# How an antibody Fv reads a HicB-like antitoxin domain

The target is a bacterial HicB-like antitoxin domain, from a family that neutralizes partner toxins in toxin-antitoxin systems.

Target sequence: MTKSYTYRTIIEPDGKFFHGYVPALSGCHTFGKTIAETKRHLKDAIEVYIESLIQEKKIIPSDASFESFETVSFPYPHKVYA

The binder is an antibody Fv with a heavy chain (HC) and a light chain (LC), each numbered sequentially along the chain shown.

Starting design, HC and LC: VH: EVQLVESGGGLVQPGGSLRLSCAASGFDVSRYYIHWVRQAPGKGLEWIGEIFLPSDWTNVHEKFKDRFTISVDKAKNSAYLQMNSLRAEDTAVYYCTRPRFGGDGVIEFAVWGQGTLVTVSS VL: DIQLTQSPSSLSASVGDRVTITCRASESISSSGYNFLQWYQQKPGKAPKLLIYAASKLQSGVPSRFSGSGSGTDFTLTISSLQPEDFATYYCQQGSALKTFGQGTKLEIK

Structure prediction before any mutation:
Amino acid sequence: MTKSYTYRTIIEPDGKFFHGYVPALSGCHTFGKTIAETKRHLKDAIEVYIESLIQEKKIIPSDASFESFETVSFPYPHKVYA
Amino acid sequence: EVQLVESGGGLVQPGGSLRLSCAASGFDVSRYYIHWVRQAPGKGLEWIGEIFLPSDWTNVHEKFKDRFTISVDKAKNSAYLQMNSLRAEDTAVYYCTRPRFGGDGVIEFAVWGQGTLVTVSS
Amino acid sequence: DIQLTQSPSSLSASVGDRVTITCRASESISSSGYNFLQWYQQKPGKAPKLLIYAASKLQSGVPSRFSGSGSGTDFTLTISSLQPEDFATYYCQQGSALKTFGQGTKLEIK
Repeated sequence: MTKSYTYRTIIEPDGKFFHGYVPALSGCHTFGKTIAETKRHLKDAIEVYIESLIQEKKIIPSDASFESFETVSFPYPHKVYA
Repeated sequence: EVQLVESGGGLVQPGGSLRLSCAASGFDVSRYYIHWVRQAPGKGLEWIGEIFLPSDWTNVHEKFKDRFTISVDKAKNSAYLQMNSLRAEDTAVYYCTRPRFGGDGVIEFAVWGQGTLVTVSS
Repeated sequence: DIQLTQSPSSLSASVGDRVTITCRASESISSSGYNFLQWYQQKPGKAPKLLIYAASKLQSGVPSRFSGSGSGTDFTLTISSLQPEDFATYYCQQGSALKTFGQGTKLEIK
């Protein structure tokens, strides 16, 4: 029987690289040269991270977060003022 | 017990080559980021690069890319730093280090070896 | 590369003193509430020892007199009551793709 774990991942620019991390897994970070590569590296890192938690008999965190995206629009171009 | 032991340092002439070894025990080197960090005498710490075998990822700082290569031998549970075209400014103690967990590779250096001295002098 | 500048470069203090060391990054090393900043202690002839990771999290086995704080570009290591074994050099380190260390802060006995 296989148990699946699902986590949100975040990928951000980091100079010429991309930095990927997993908010629910403290310390689970990786890097890549492209977003696609960083996503693959994140999957590899998550797998090894969870294996380490299992070996140390620690609780495997779940990601119960909900996220959404909202778009708002304003007239442009205007000078920005307070 | 989790341990890293560096070896292969010594005296070498400018232009020479040297391979440093990082023998791991108590954990599987192929499941961790392994980093190399050096420290010139009386100076601060300098990151050289890293390897994470599960992703076939190596990253060596551009300062060293043309002369230094990082590799892992899973069968020997060891990482290596190959240094070519050595210069006097490469004289330093060389450390290997790993993070706290497997897959946790890029933020902190939790386990360190004792270091191995490389002296580049004619 | 992200440059890390530590202040002071050296200081003298007495046992029992409260000591504060700062680390400033040339650009933000925080993202979505995560701080990619570590602190290390190094004694002569020894490898560095991890004290603090993620700016404020205490590494296992490190005494609670060590604490870290900060975010963005400005970070602080504090030793609340200095002990004889705390005289050492301290380094900050950032964990972006191209890791860098601060130049170090040497803490000497007065």

Every structure and outcome here is computed; nobody has measured whether any of these designs binds.

In the starting model, the heavy chain covers a strand and a helix. HC Trp57 lies against target Phe17, Phe31, Gly32, Lys33 and His41. HC Phe52 and Pro54 meet Ala45 and Val48, while HC Arg31 forms a salt bridge with Glu51. The third heavy-chain loop reaches His29, Phe31 and Tyr49. The light chain covers the neighboring strands, with LC Ala97 and Leu98 on Phe17 and LC Ser31 and Ser32 bonded to Glu12 and Tyr21.

Each variant is built on the parent, the best design so far, and replaces it only if it is predicted to be better.

## HC Tyr32 to arginine, Gly105 to serine, Val106 to arginine; LC Lys57 to tyrosine

This variant puts arginine in place of HC Tyr32 and Val106, serine in place of HC Gly105, and tyrosine in place of LC Lys57. In the parent, Val106 packs against target His29 and Phe31, and LC Lys57 hydrogen-bonds to Ser26. Tyr32 and Gly105 make only marginal contact.

The result is a predicted loss, and the parent stays. The model finds no reliable placement for the new complex, so its contacts can't be read. One plausible factor is the charge brought by Arg106 to a spot where a small nonpolar side chain had met two aromatic rings, but the four mutations can't be separated.

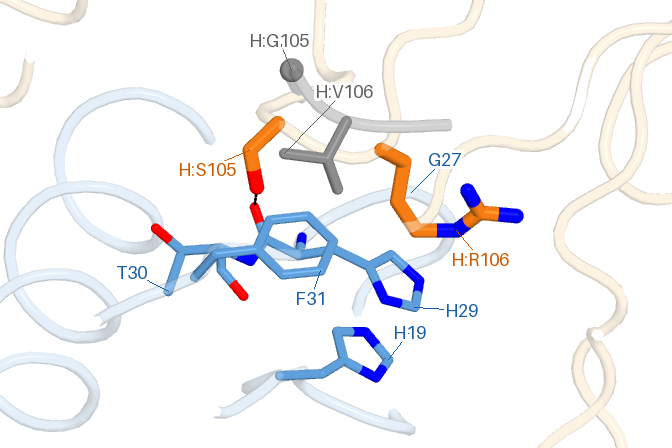
HC Val106 to arginine and Gly105 to serine, with the old side chains gray, the new ones orange and target residues His19, Gly27, His29, Thr30 and Phe31 blue. In every panel, a dashed line is a polar contact in that particular model; the text goes by what most predictions agree on, which may be fewer bonds.

## HC Trp57 to valine

Here valine replaces HC Trp57, the broad aromatic side chain that touches target Phe17, Phe31, Gly32, Lys33 and His41.

The variant is predicted to bind more weakly, so Trp57 stays. Again the new pose is unreliable. Valine is much smaller and has no ring, so it probably can't cover the same group of residues.

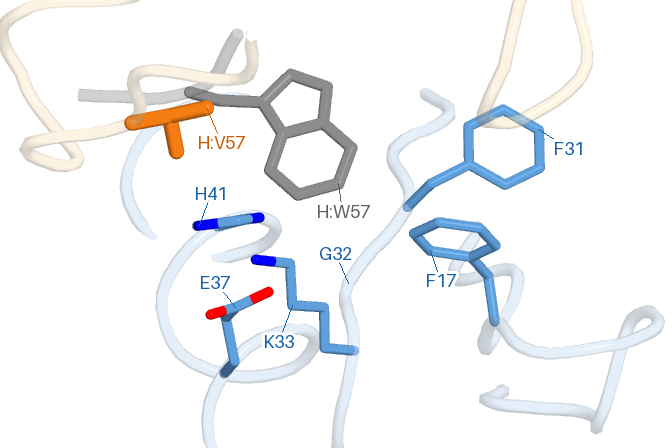
HC Trp57 to valine, near target Phe17, Phe31, Lys33 and His41.

## HC Arg31 to leucine

Leucine takes the place of HC Arg31, which packs on target Val48 and forms a salt bridge with Glu51.

Predicted affinity is lower, and the parent is unchanged. No trustworthy pose shows what Leu31 does. Leucine could still offer a nonpolar surface to Val48, but it has no charge to pair with Glu51, which is the likelier reason for the loss.

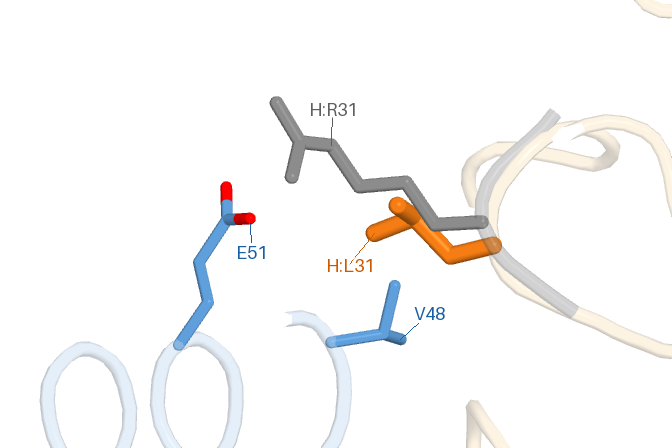
HC Arg31 to leucine, beside target Val48 and Glu51.

## HC Val106 to alanine

Alanine replaces HC Val106, trimming the side chain that sits on target His29 and Phe31.

This is a predicted gain, and Ala106 is carried forward. Alanine keeps both contacts. Nearby, LC Phe36 now also packs on Tyr21, while LC Ser32 loses its hydrogen bond to Glu12 and its packing on Tyr21. A smaller side chain may simply fit better between the chain and the two rings.

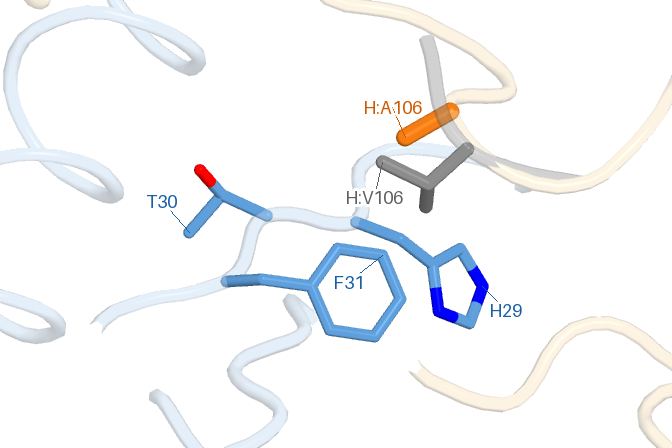
HC Val106 to alanine, facing target His29, Thr30 and Phe31.

## HC Phe101 to glycine, Asp104 to proline, Ile107 to leucine; LC Phe36 to leucine

Four mutations arrive together: glycine for HC Phe101, proline for HC Asp104, leucine for HC Ile107 and leucine for LC Phe36. In the parent, Phe101 packs on target Tyr49, Glu56 and Lys58; Asp104 on Gly27 and Tyr49; Ile107 on His29 and Phe31; and LC Phe36 on His19, Tyr21 and His29.

The set is predicted to be advantageous, and all four become part of the parent. Gly101 has no lasting target contact, but Pro104 now packs on Cys28, Ala45 and Tyr49. Leu107 keeps both of its partners, and LC Leu36 keeps only His19. Replacing charged Asp104 with nonpolar proline may suit Ala45 and Tyr49, though no variant isolates that change.

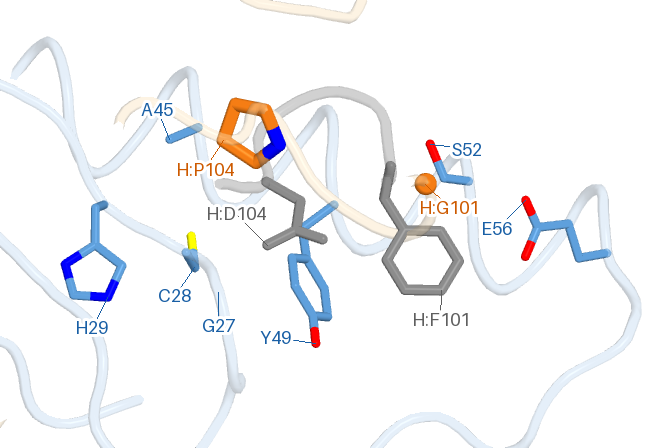
HC Asp104 to proline and Phe101 to glycine, near target Cys28, Ala45, Tyr49 and Glu56.

## HC Arg31 to isoleucine, Trp57 to phenylalanine, Leu107 to phenylalanine; LC Tyr34 to leucine

This variant has isoleucine for HC Arg31, phenylalanine for HC Trp57 and Leu107, and leucine for LC Tyr34. In this parent, Arg31 packs on target Val48 and hydrogen-bonds to Gln55. Trp57 keeps its five partners, Leu107 sits on His29 and Phe31, and LC Tyr34 packs on His29.

A large predicted loss follows, and none of the four is kept. Ile31 still meets Val48 but loses the polar contact. Phe57 reaches only Phe31 and His41, and Phe107 only His29, while LC Leu34 adds Tyr21. The reduced reach at position 57 is a reasonable suspect, since phenylalanine is smaller than tryptophan, but the blame can't be assigned to one mutation.

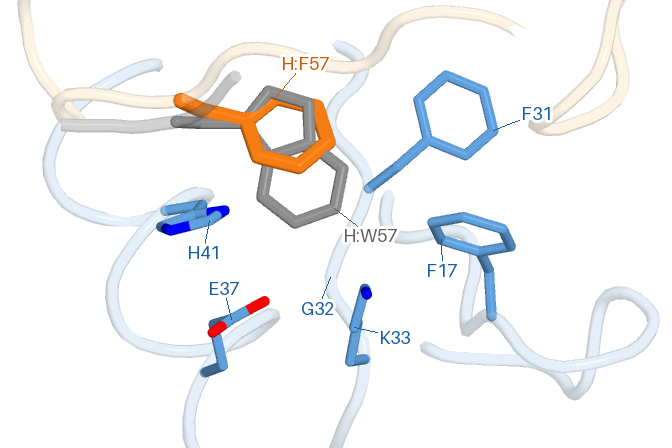
HC Trp57 to phenylalanine, with target Phe17, Phe31, Lys33 and His41.

## LC Ala97 to phenylalanine

Phenylalanine replaces LC Ala97, which packs on target Phe17 and Phe31 while its backbone hydrogen-bonds to Asp14.

The mutation is predicted to be strongly damaging, and Ala97 remains. Phe97 keeps all of those contacts and adds Gly32, yet HC Trp57 and Asn59 both lose their packing on Phe17. The bulky ring has probably crowded the heavy chain away from a surface they share.

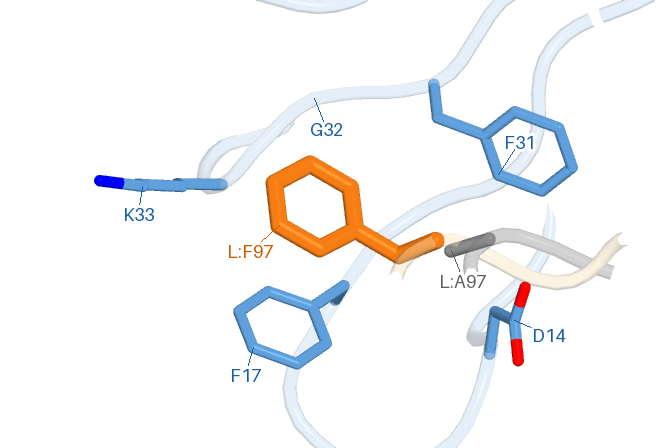
LC Ala97 to phenylalanine, close to target Asp14, Phe17, Phe31 and Gly32.

## HC Pro99 to glycine

Glycine takes the place of HC Pro99, at the base of the third heavy-chain loop, where it has no steady contact with the target.

The variant is predicted to bind more tightly, and Gly99 joins the parent. It touches nothing on the target either, and HC Pro104 even loses its packing on Tyr49. The contacts therefore don't explain the gain. Glycine's greater backbone freedom may help the loop settle, but that is a guess.

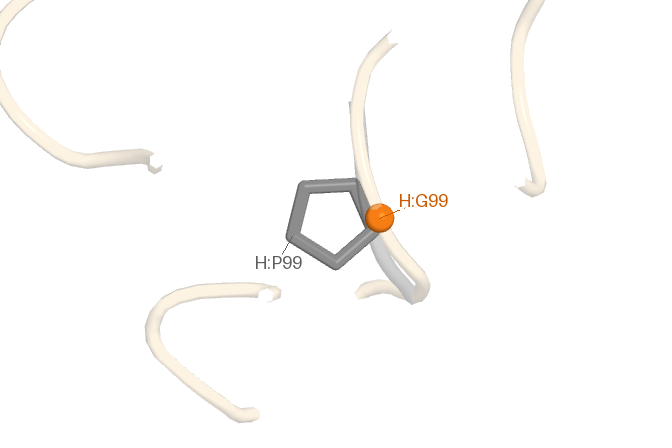
HC Pro99 to glycine, with no target residue close enough to be drawn.

## HC Phe52 to tyrosine, Ser55 to asparagine; LC Ser32 to lysine, Ser96 to aspartate

The mutations are tyrosine for HC Phe52, asparagine for HC Ser55, lysine for LC Ser32 and aspartate for LC Ser96. In the parent, Phe52 packs on target Ala45. Ser55 packs on His41 and hydrogen-bonds to Asp44. The backbone of LC Ser32 bonds to Tyr21, and LC Ser96 lies at the edge of Asp14 and Phe31.

Predicted affinity is much lower, and the parent stands. Tyr52 has only weak contact with Ala45 and Val48, Asn55 loses the bond to Asp44, and LC Lys32 loses the one to Tyr21. LC Asp96 sits against Asp14, where two negative charges should repel, one likely contributor among four changes.

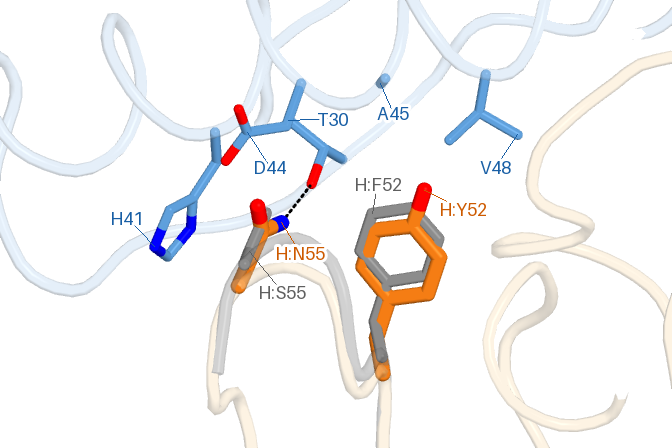
HC Ser55 to asparagine and Phe52 to tyrosine, near target His41, Asp44, Ala45 and Val48.

## HC Phe52 to serine

Serine replaces HC Phe52, the aromatic residue on target Ala45.

Alone, this brings a large predicted loss, and Phe52 is retained. Ser52 makes no steady contact, although HC Ser55 gains a backbone bond to His41 and LC Ser32 packs on Tyr21. A small polar side chain is probably a poor substitute for a nonpolar ring beside Ala45.

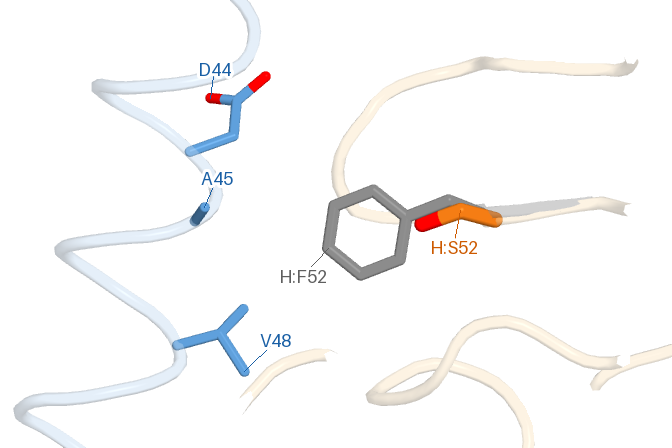
HC Phe52 to serine, beside target Asp44, Ala45 and Val48.

## HC Ser55 to alanine, Arg100 to glutamine, Ala106 to valine, Leu107 to phenylalanine

This variant combines alanine for HC Ser55, glutamine for Arg100, valine for Ala106 and phenylalanine for Leu107. The parent's Ser55 packs on target His41 and bonds to Asp44, Arg100 has no steady contact, and Ala106 and Leu107 both pack on His29 and Phe31.

It is predicted to bind far more weakly, so the parent is unchanged. With no dependable pose, the new contacts are unknown. Alanine can't replace the side-chain hydrogen bond of Ser55, which may matter, but the four effects remain tangled.

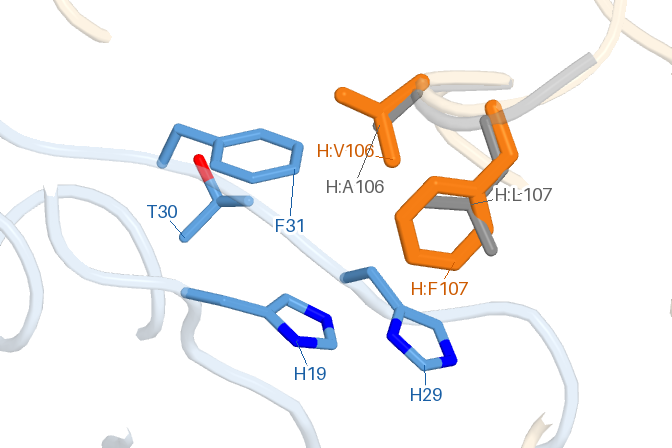
HC Leu107 to phenylalanine and Ala106 to valine, around target His29 and Phe31.

## LC Gly95 to leucine

Leucine replaces LC Gly95, which only grazes target Phe31.

The change is predicted to be very damaging, and Gly95 stays. Leu95 also does no more than graze Phe31, while HC Ala106 loses its packing on that residue. Leucine's added bulk may disturb the surrounding loops without earning a contact of its own.

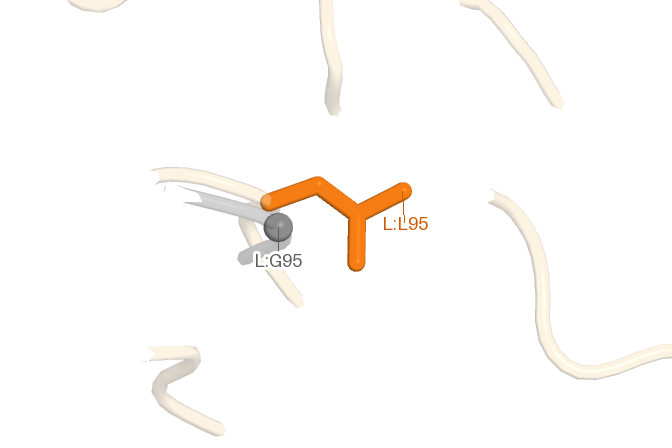
LC Gly95 to leucine, with no target residue close enough to be drawn.

## LC Ser32 to glutamine

Glutamine takes the place of LC Ser32, whose backbone hydrogen-bonds to target Tyr21.

Predicted affinity is essentially unchanged, and the parent keeps its serine. Gln32 touches Tyr21 only lightly, and HC Phe52 no longer packs on Ala45. The longer polar side chain seems to be accommodated without finding a useful partner.

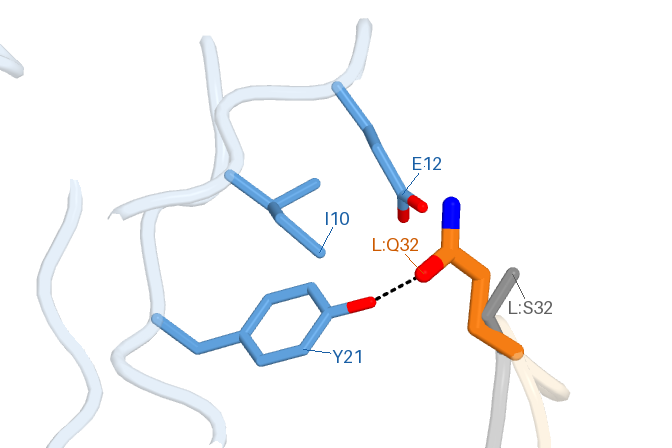
LC Ser32 to glutamine, near target Glu12 and Tyr21.

## HC Ala110 to glycine

Glycine replaces HC Ala110, late in the third heavy-chain loop and without steady target contact.

The mutation is predicted to be tolerated, with no real change, and it isn't carried forward. Gly110 makes no steady contact either, which fits the neutral result.

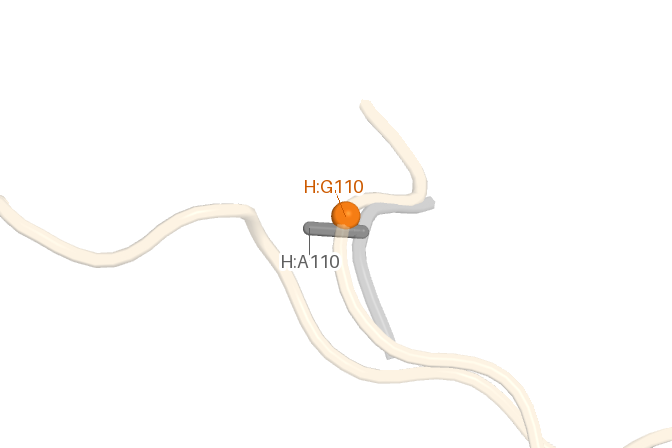
HC Ala110 to glycine, with no target residue close enough to be drawn.

## LC Ser32 to glycine

Glycine now replaces LC Ser32, removing the side chain from the residue whose backbone bonds to target Tyr21.

This too is predicted to be neutral, and serine stays. Gly32 only brushes Glu12 and Tyr21. The serine side chain probably contributes little here.

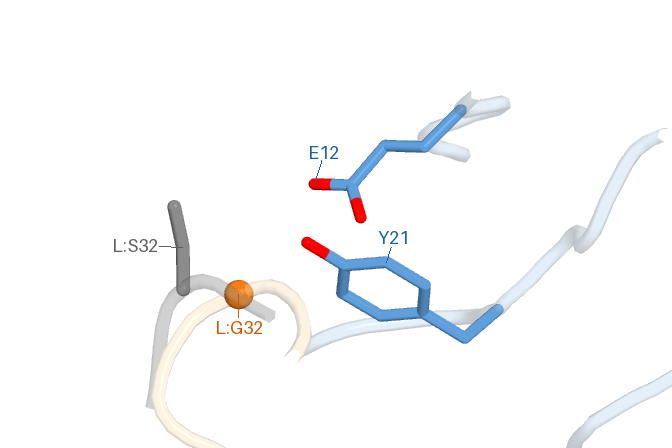
LC Ser32 to glycine, beside target Glu12 and Tyr21.

## The final design

The best design is the parent that emerged with HC Pro99 to glycine. It also carries HC Val106 to alanine, Phe101 to glycine, Asp104 to proline and Ile107 to leucine, plus LC Phe36 to leucine. Its predicted gain over the start is large.

Final design, HC and LC: VH: EVQLVESGGGLVQPGGSLRLSCAASGFDVSRYYIHWVRQAPGKGLEWIGEIFLPSDWTNVHEKFKDRFTISVDKAKNSAYLQMNSLRAEDTAVYYCTRGRGGGPGALEFAVWGQGTLVTVSS VL: DIQLTQSPSSLSASVGDRVTITCRASESISSSGYNLLQWYQQKPGKAPKLLIYAASKLQSGVPSRFSGSGSGTDFTLTISSLQPEDFATYYCQQGSALKTFGQGTKLEIK

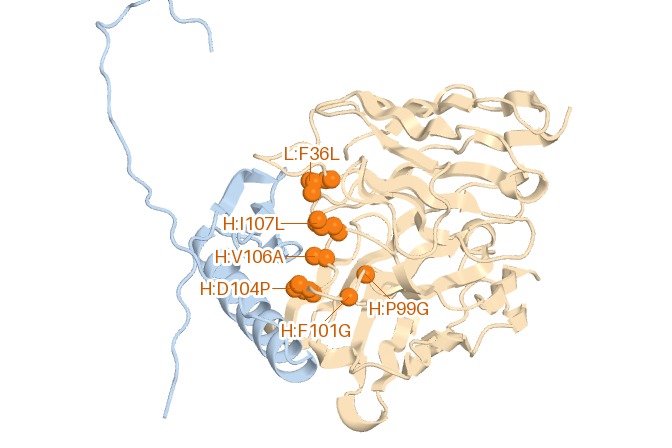
The whole final complex, with the target pale blue, the binder pale orange and the side chains that differ from the start shown as orange spheres.

## What this target wants from a binder

The predictions favor a broad aromatic side chain at HC 57, over target Phe17, Phe31 and His41. Valine loses there on its own, and phenylalanine loses in a group. They also favor phenylalanine at HC 52, beside Ala45: serine is costly alone, and tyrosine falls within a losing set.

Arginine suits HC 31, near Glu51. Leucine is worse alone, and isoleucine appears in another losing group. Serine at HC 55 reaches both His41 and Asp44; asparagine and alanine each appear only in losing combinations, so its importance is likely but unproven.

Around His29 and Phe31, small or modest nonpolar side chains look best. Alanine beats valine at HC 106, and leucine at HC 107 belongs to a winning set, while phenylalanine there appears only in losing ones. On the light chain, keep alanine at 97 and glycine at 95, because the larger side chains tried there are predicted to be damaging. Added negative charge near Asp14 also looks unwise, though it was tried only in company.

LC 32 accepts glutamine or glycine, and HC 110 accepts glycine, so these positions offer some freedom. HC Tyr33, Pro54 and Asn59 and LC Leu98 also touch the target in the final model, but none was varied, so their importance remains open.